# Fitting a minibinder to a bacterial DUF4399 protein

How does a small protein grip a surface that mixes exposed strand backbone, aromatic rings and charged side chains? Backbone groups need hydrogen-bond partners, rings favor nonpolar cover, and charges are costly to bury without compensation. This site on a bacterial DUF4399 domain-containing protein poses all three problems.

The target sequence: MTILIKTLAAAAAATLFATGSLAQSAREIRGPSPYVAIENEPAPKLIVDDPLPQGLEIGVYWAQYRVENLRIVPVFGKGAVSASPRIGHLHVIVDDLPWWWADASDNNTVDIANFPPGEHKVKIRLVDANHNAFPGQEVTHTFTIPDNVTPQHH

The starting minibinder, 92 residues long: GVKVYLRPDFTAIKIGNDLVIFPHDPDDTSNEPWILKVQGDDGKFYFFYIYKDEDGKLQIYVKISDSGTPDLNENVDEDFEKLEFSDFPLNL

A model of the two together, with the target as the first chain:
Amino acid sequence: MTILIKTLAAAAAATLFATGSLAQSAREIRGPSPYVAIENEPAPKLIVDDPLPQGLEIGVYWAQYRVENLRIVPVFGKGAVSASPRIGHLHVIVDDLPWWWADASDNNTVDIANFPPGEHKVKIRLVDANHNAFPGQEVTHTFTIPDNVTPQHH
Amino acid sequence: GVKVYLRPDFTAIKIGNDLVIFPHDPDDTSNEPWILKVQGDDGKFYFFYIYKDEDGKLQIYVKISDSGTPDLNENVDEDFEKLEFSDFPLNL
């Protein structure tokens, strides 16, 4: 879904959702500026540091990241893919499992708790608002969790 | 708190002053659950566990945390709270 920046009967919807701090037309994420073609924007780039050893010692994958040429925001849908400046979020995949986390927190860190002992893999992908990966913008870490770690149920 | 509004064409999740909107994609036939992590203006992290049940109805569970760290051993029935959809006017 495209953000309600332009015209999405926006007066009524934006007014209803403005019952706190909203005013307008979409401004929380992008403001009222006109859309521009995004093909002239620099390519998005994901950088993820190696996971911290002190996290691994307690069963935690703990890695800092930064993103260039893309704003991480919790805005989704086919209509938002063309938003400018470019938007998206992260997908985090653990051990090649068939599910993933969509991380739109923009917290500059990915951390995952309660890994059991043994070999593990974490993949972090930069994706657009419709969950399509940007080519080459994926980092994979393999690591070992020590045998003395005991996973906990919460 | 957190309020969820369901419309035929999208779902809106209000977190304090923040709004998360995702469309319903009629071409998406997947029932697989997914987790969405968002940080609110209060500095807290909101983990939404989202799936369609066997009747095709959207189900959303939330965990609110200060740490922002997903836990691989979490049990949705024990660690997340089910969100009830708010009644909201058709003309929102």

Every structure here is computed, and every effect on binding is estimated by scoring the modelled interface, with nothing measured. Each variant makes one or two swaps in the incumbent, the best design so far, and is compared with it. Swaps are always in the binder.

## The charged contacts

Binder K37 lies on a strand whose backbone hydrogen-bonds to target A102, A104 and S105, and its side chain forms a salt bridge with target D103. Binder D79, in a loop, rests against target H154. What happens with K37H and D79H?

Prediction: The variant scores below the incumbent. The pose shifts, and H37 keeps the backbone bonds but offers target D103 a hydrogen bond in place of the salt bridge. H79 bonds to the backbone of target H154. Losing the charge pair is a plausible cost, though either swap may contribute.

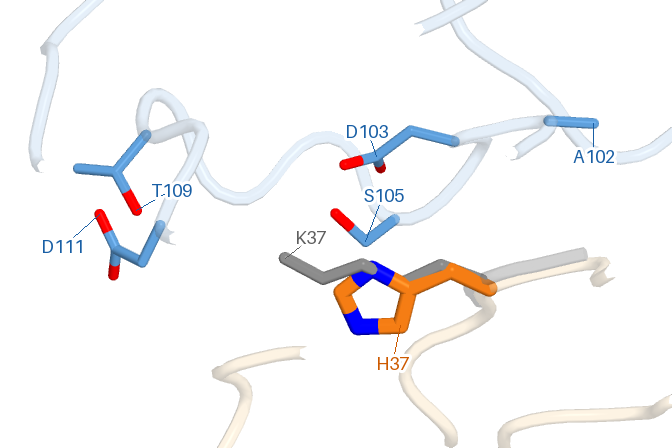
K37H, with the old side chain gray, the new one orange, and target A102, D103, S105, T109 and D111 blue. Throughout, dashed lines are the polar contacts of just the one model drawn; the text follows the consensus of the predictions, so the two can differ.

Another salt bridge joins binder loop residue D25 to target K78. What follows from D25G, combined with D79V beside target H154?

Prediction: The score is about level, and the start remains the incumbent. Neither new residue holds a steady contact, but in the shifted pose binder I21 gains a backbone bond to target F76. That may offset the losses, or these loop contacts may be worth little.

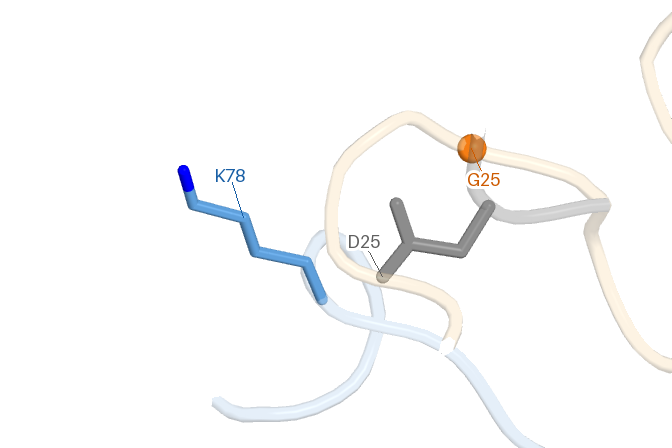
D25G, shown with target K78.

Suppose K37N puts a short amide in place of the lysine paired with target D103, while L92F changes the binder's last residue, which has no lasting target contact. How does the pair fare?

Prediction: It is inferior by the score. No reliable pose emerges, so contacts cannot explain the result.

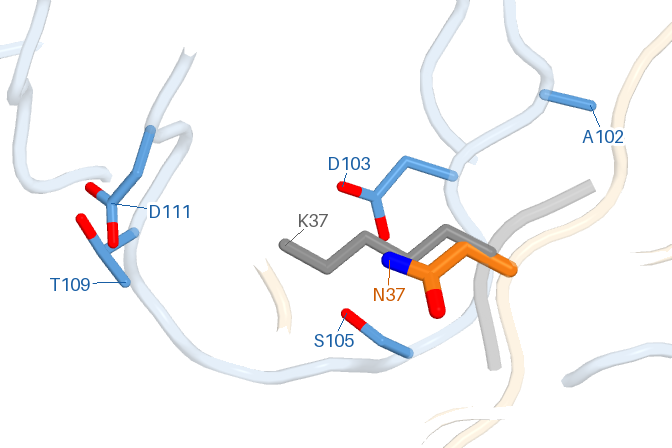
K37N, shown with target A102, D103 and S105.

## The strand face and its flanking loops

Binder V38 sits on a strand against target P74. In a binder loop, T69 hydrogen-bonds to target D111 and lies along D111, I112 and A113. What do the larger rings of V38W and T69H do?

Prediction: They are predicted to diminish binding greatly, and the binder cannot be placed with confidence. Crowding is a reasonable guess, but neither swap is tested alone.

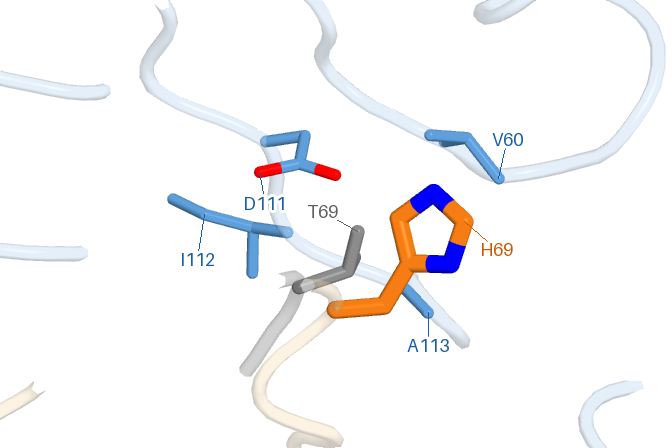
T69H, shown with target V60, D111, I112 and A113.

On the binder's strands, L19 has no steady partner, while F45 lies against target S105 and N107. How do L19Y and F45R compare?

Prediction: They score about the same as the incumbent and are not kept. The pose shifts, Y19 grazes target P74, and both R45 and binder K37 form salt bridges with target D111. The old F45 packing goes, as does the contact of binder W34 with target W100, so gains and losses may cancel.

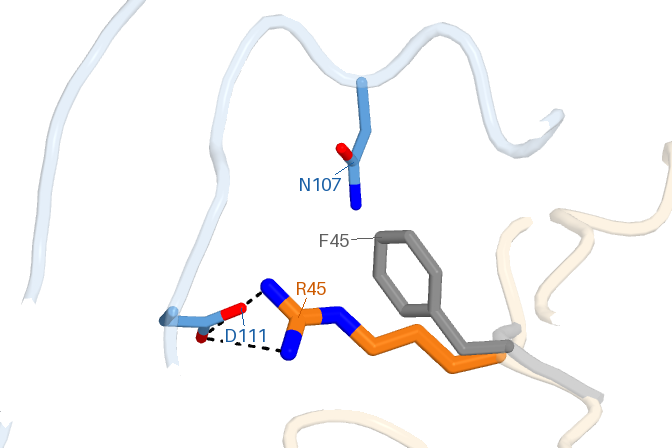
F45R with target N107 and D111, the old binder laid onto the new pose.

F10D puts a charge at a strand position with no regular target contact. K37G removes the side chain that reaches target D103 and S105. What is their joint effect?

Prediction: The variant scores far below the incumbent, with no trustworthy pose. Glycine cannot form the salt bridge and tends to loosen strands, while aspartate at position 10 might disturb the binder's own fold.

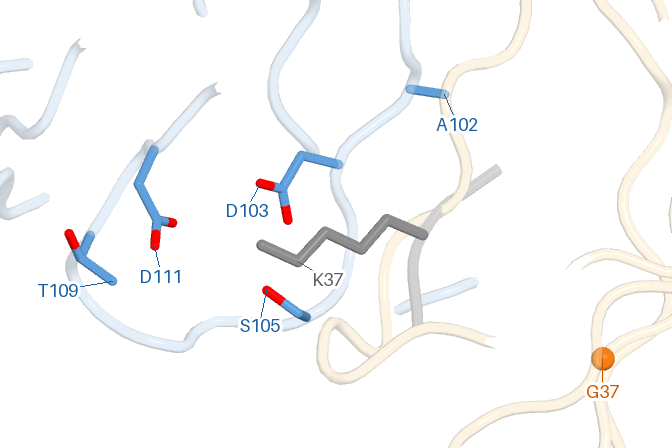
K37G with target A102, D103 and S105, the variant laid onto the earlier design's pose.

## The long loop

Binder E78 only brushes H153 and H154 at the end of the target. Does the nonpolar swap E78L matter?

Prediction: Binding is expected to stay much the same, and the incumbent stands. The pose shifts and L78 finds no steady partner, suggesting that this glancing contact contributes little.

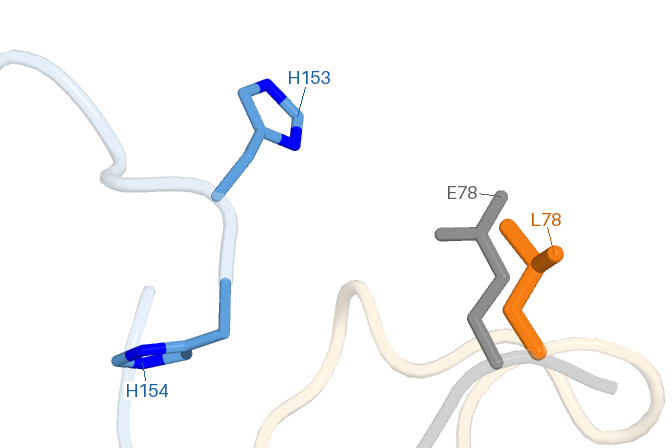
E78L, shown with target H153 and H154.

Binder P70 leans on target W101 and makes a backbone hydrogen bond with target A113. What does P70Q do on its own?

Prediction: It is predicted to boost binding greatly, and the variant becomes the incumbent. Q70 keeps both contacts and adds a backbone bond to target D111. Proline lacks the backbone NH that glutamine has, so the gain probably comes from better pairing with the target strand. The shifted pose scores higher despite losing the salt bridge from binder D25 to target K78.

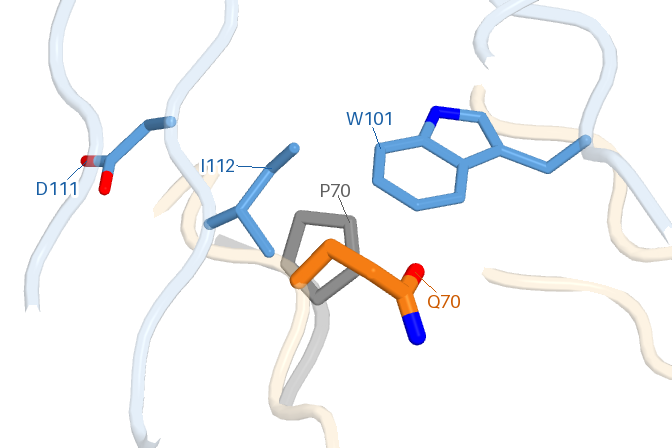
P70Q, shown with target W101, D111 and I112.

Nearby, binder G68 just reaches target D111, while binder strand residue D18 has no stable contact. Where do D18L and G68P leave the design?

Prediction: The variant is superior by the score, and both swaps carry forward. L18 settles against target P74, P68 skims target N107 and D111, and binder W34 gains contact with target F76. Added nonpolar packing or a stiffer loop could each be responsible.

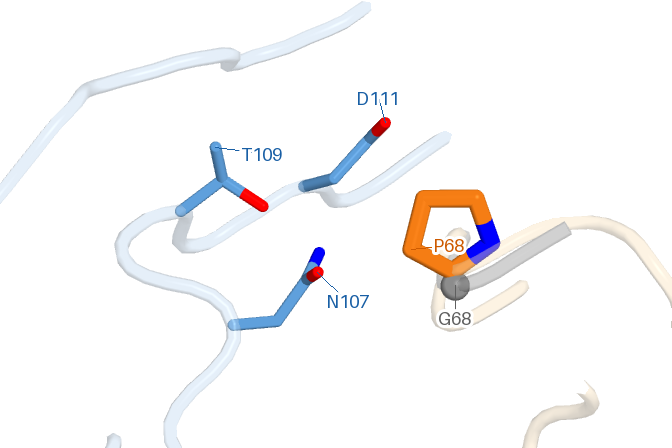
G68P, shown with target N107, T109 and D111.

## Around target F76

Binder L36, on the strand that pairs with the target, nestles against target F76 and A102. How does the aromatic swap L36Y fare?

Prediction: It scores below the incumbent. Y36 touches the same residues, but the pose shifts and binder W34 loses target F76. The larger ring seems to disturb its neighbor's packing.

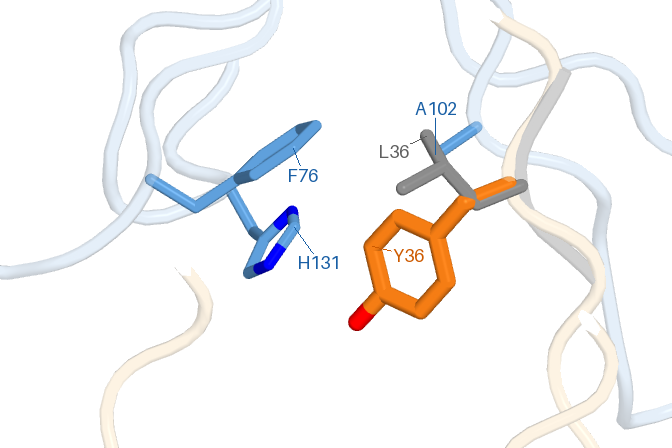
L36Y with target F76, A102 and H131, the old binder laid onto the new pose.

L36M offers target F76 and A102 a flexible chain instead. What happens when it comes with P68N, at the proline lightly touching target N107 and D111?

Prediction: The pair is predicted to diminish binding. In a shifted pose, M36 keeps target F76 but loses A102, while N68 meets target N107 and bonds to the backbone of target T109. Leucine's branched shape may fit better than either replacement, although losing the rigid proline could also cost something.

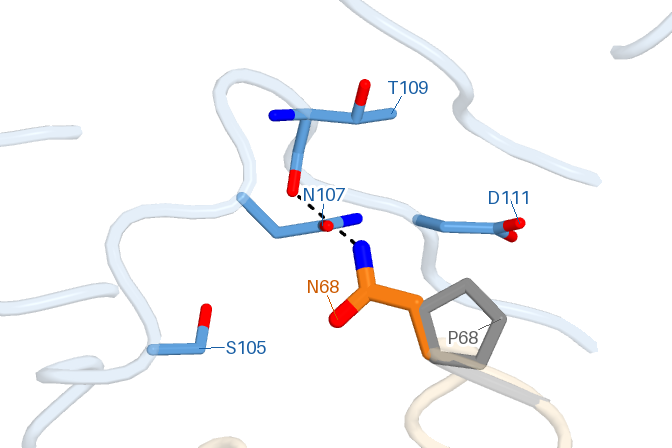
P68N with target S105, N107, T109 and D111, the old binder laid onto the new pose.

Binder P23, on a strand, contacts target F76 and G77, and binder F45 still covers target S105 and N107. What comes of P23Y with F45W?

Prediction: The variant scores above the incumbent and replaces it. Y23 spreads over target V75, G79 and A80 and makes a backbone bond to target F76. W45 rests on target N107, while binder L18 loses target P74. Replacing proline again frees a backbone NH, which may help along with the ring's reach, but the two swaps cannot be credited separately.

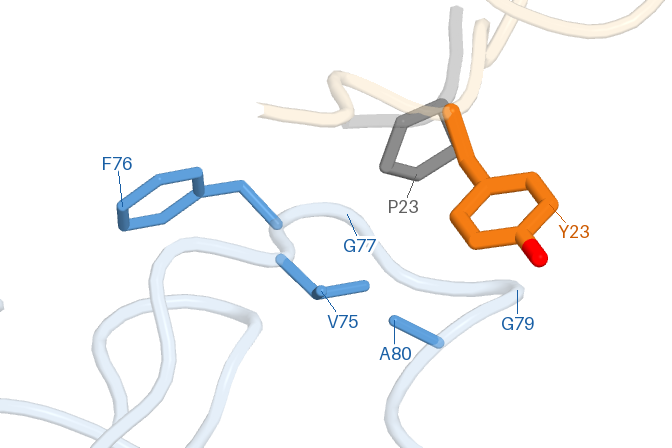
P23Y with target V75, F76, G77, G79 and A80, the old binder laid onto the new pose.

In the loop before the binder's pairing strand, E32 has no steady contact and P33 grazes target W99. What do two tryptophans, E32W and P33W, bring?

Prediction: The result is inferior by the score. Neither ring finds a lasting partner, and as the pose shifts binder V38 loses target P74. The bulk apparently perturbs the fit without adding packing of its own.

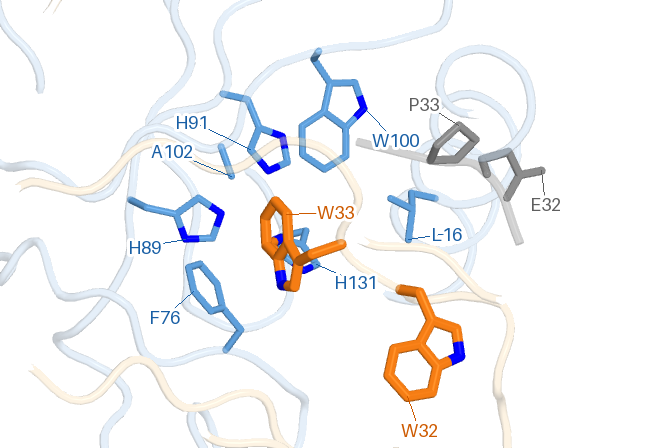
E32W and P33W with target F76, W100, A102 and H131, the old binder laid onto the new pose.

## The patch near target A113 and the strand contacts

Binder L72 sits among target V94, W101, I112, N114 and F115, its backbone bonded to target A113. What if L72Y is joined by Y23M, replacing the ring over target V75, G79 and A80?

Prediction: The score hardly moves, so the incumbent stays. Y72 gives up target W101 and I112 but reaches L97, P116 and H120 and hydrogen-bonds to D95. M23 now lies against target F76. Both positions keep their backbone bonds, which may explain the tolerance.

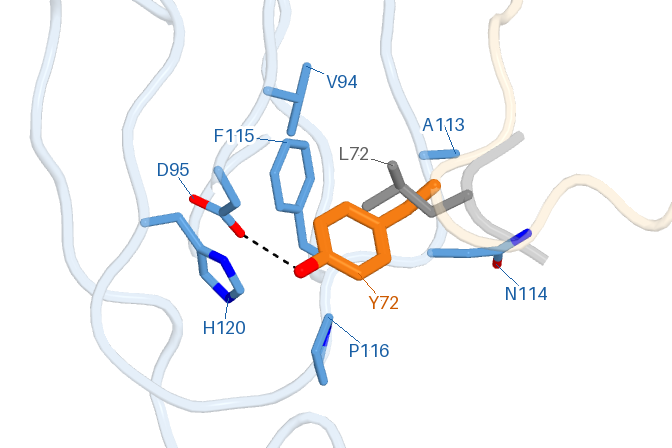
L72Y, shown with target V94, D95, F115, P116 and H120.

Binder K37 still pairs with target D103, and binder loop residue E74 is in faint contact with target W101. How does this incumbent respond to K37N with E74M?

Prediction: The swaps are predicted to diminish binding sharply. The binder adopts a different pose, with N37 bonded to target D111 instead of A102, A104 and S105, and M74 bonded to target Q152. Lysine's charge and reach may help hold the strands in register, consistent with every variant that replaces it.

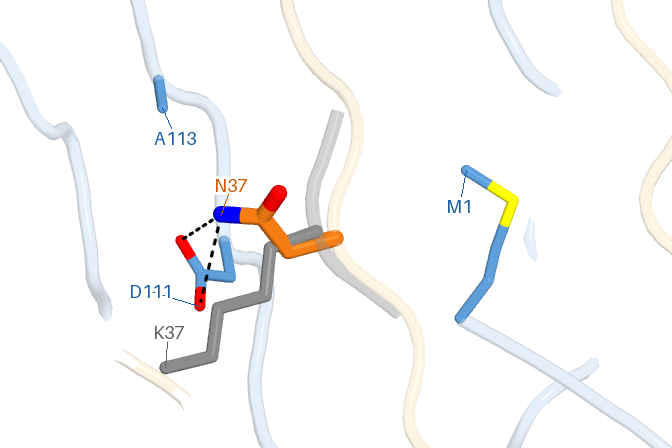
K37N with target M1, D111 and A113, the old binder laid onto the new pose.

Binder T69 lies along target D111, I112 and A113, whereas binder N75 has no regular partner. What is the effect of the conservative loop swaps T69S and N75D?

Prediction: The variant is roughly even by the score and is not kept. S69 exchanges packing for a hydrogen bond to target D111, perhaps a fair trade, and D75 remains unengaged.

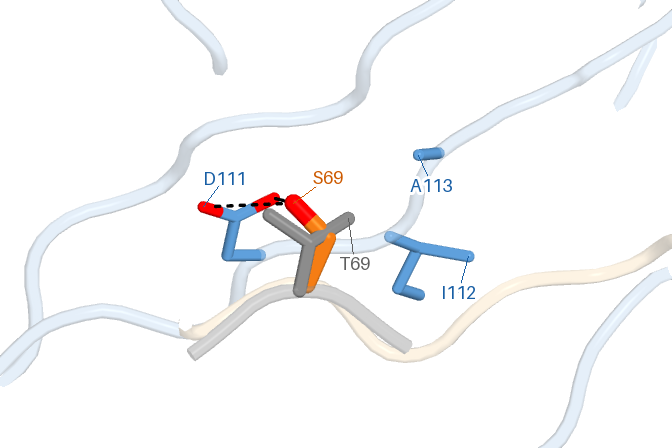
T69S, shown with target D111, I112 and A113.

## The strand beside target P74

Binder V20 presses against target P74, while binder L72 occupies the patch around target V94, W101 and I112. What do V20E and L72V do together?

Prediction: They score far below the incumbent. E20 scarcely reaches target P74, and binder I21 loses its backbone bonds to target P74 and F76. V72 keeps its backbone bond and meets target L97, but leaves V94, W101 and I112. A charge against a nonpolar ring and an underfilled patch are both plausible causes.

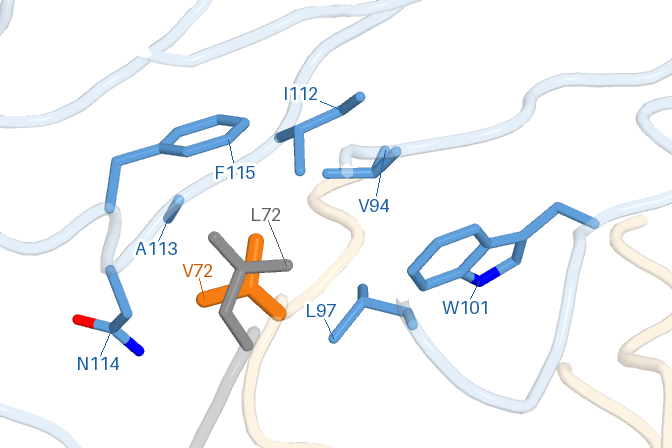
L72V, shown with target V94, L97, W101, I112 and F115.

V20F keeps the partner of target P74 nonpolar but enlarges it, and E32M changes a loop residue with no steady contact. Where does this pair rank?

Prediction: It is far inferior by the score. F20 still meets target P74 and M32 reaches target P98, but the pose shifts and binder I21 loses target V75. Phenylalanine may be too bulky here, though these contacts do not fully explain so large a drop.

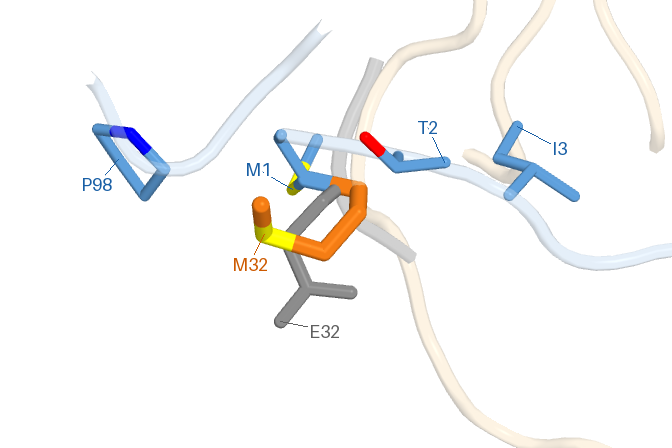
E32M with target M1, T2, I3 and P98, the old binder laid onto the new pose.

## The whole interface

The best design carries D18L, P23Y, F45W, G68P and P70Q. It scores far above the start, and its interface is predicted with confidence.

Its sequence: GVKVYLRPDFTAIKIGNLLVIFYHDPDDTSNEPWILKVQGDDGKWYFFYIYKDEDGKLQIYVKISDSPTQDLNENVDEDFEKLEFSDFPLNL

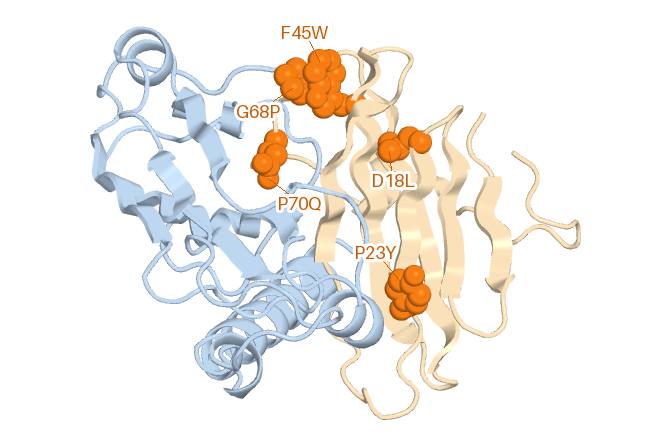
The final complex, with the target pale blue, the binder pale orange, and side chains that differ from the start as orange spheres.

What does this target want from a binder? The predictions favor backbone pairing along three stretches: binder I21 and Y23 with target P74 and F76, binder I35 and K37 with target A102, A104 and S105, and binder Q70 and L72 with target D111 and A113. A residue with a free backbone NH appears preferable at binder position 70, and possibly at 23, whereas proline is accommodated at 68.

Among binder side chains, the predictions favor a long, positive lysine at 37 facing target D103, leucine at 36 beside W34 on target F76, and compact valines at 20 and 38 against target P74. Position 72 seems to suit a hydrophobic residue at least as large as leucine, and aromatic rings fit at 23 and 45. Apart from those at 36 and 70, these preferences rest on paired swaps and are less certain.

The predictions argue against replacing binder K37, placing charge or bulk at 20, and adding large rings at 32, 33, 36 or 38. The binder's outlying loop contacts at 25, 78 and 79 appear to matter much less than close packing around the paired backbones.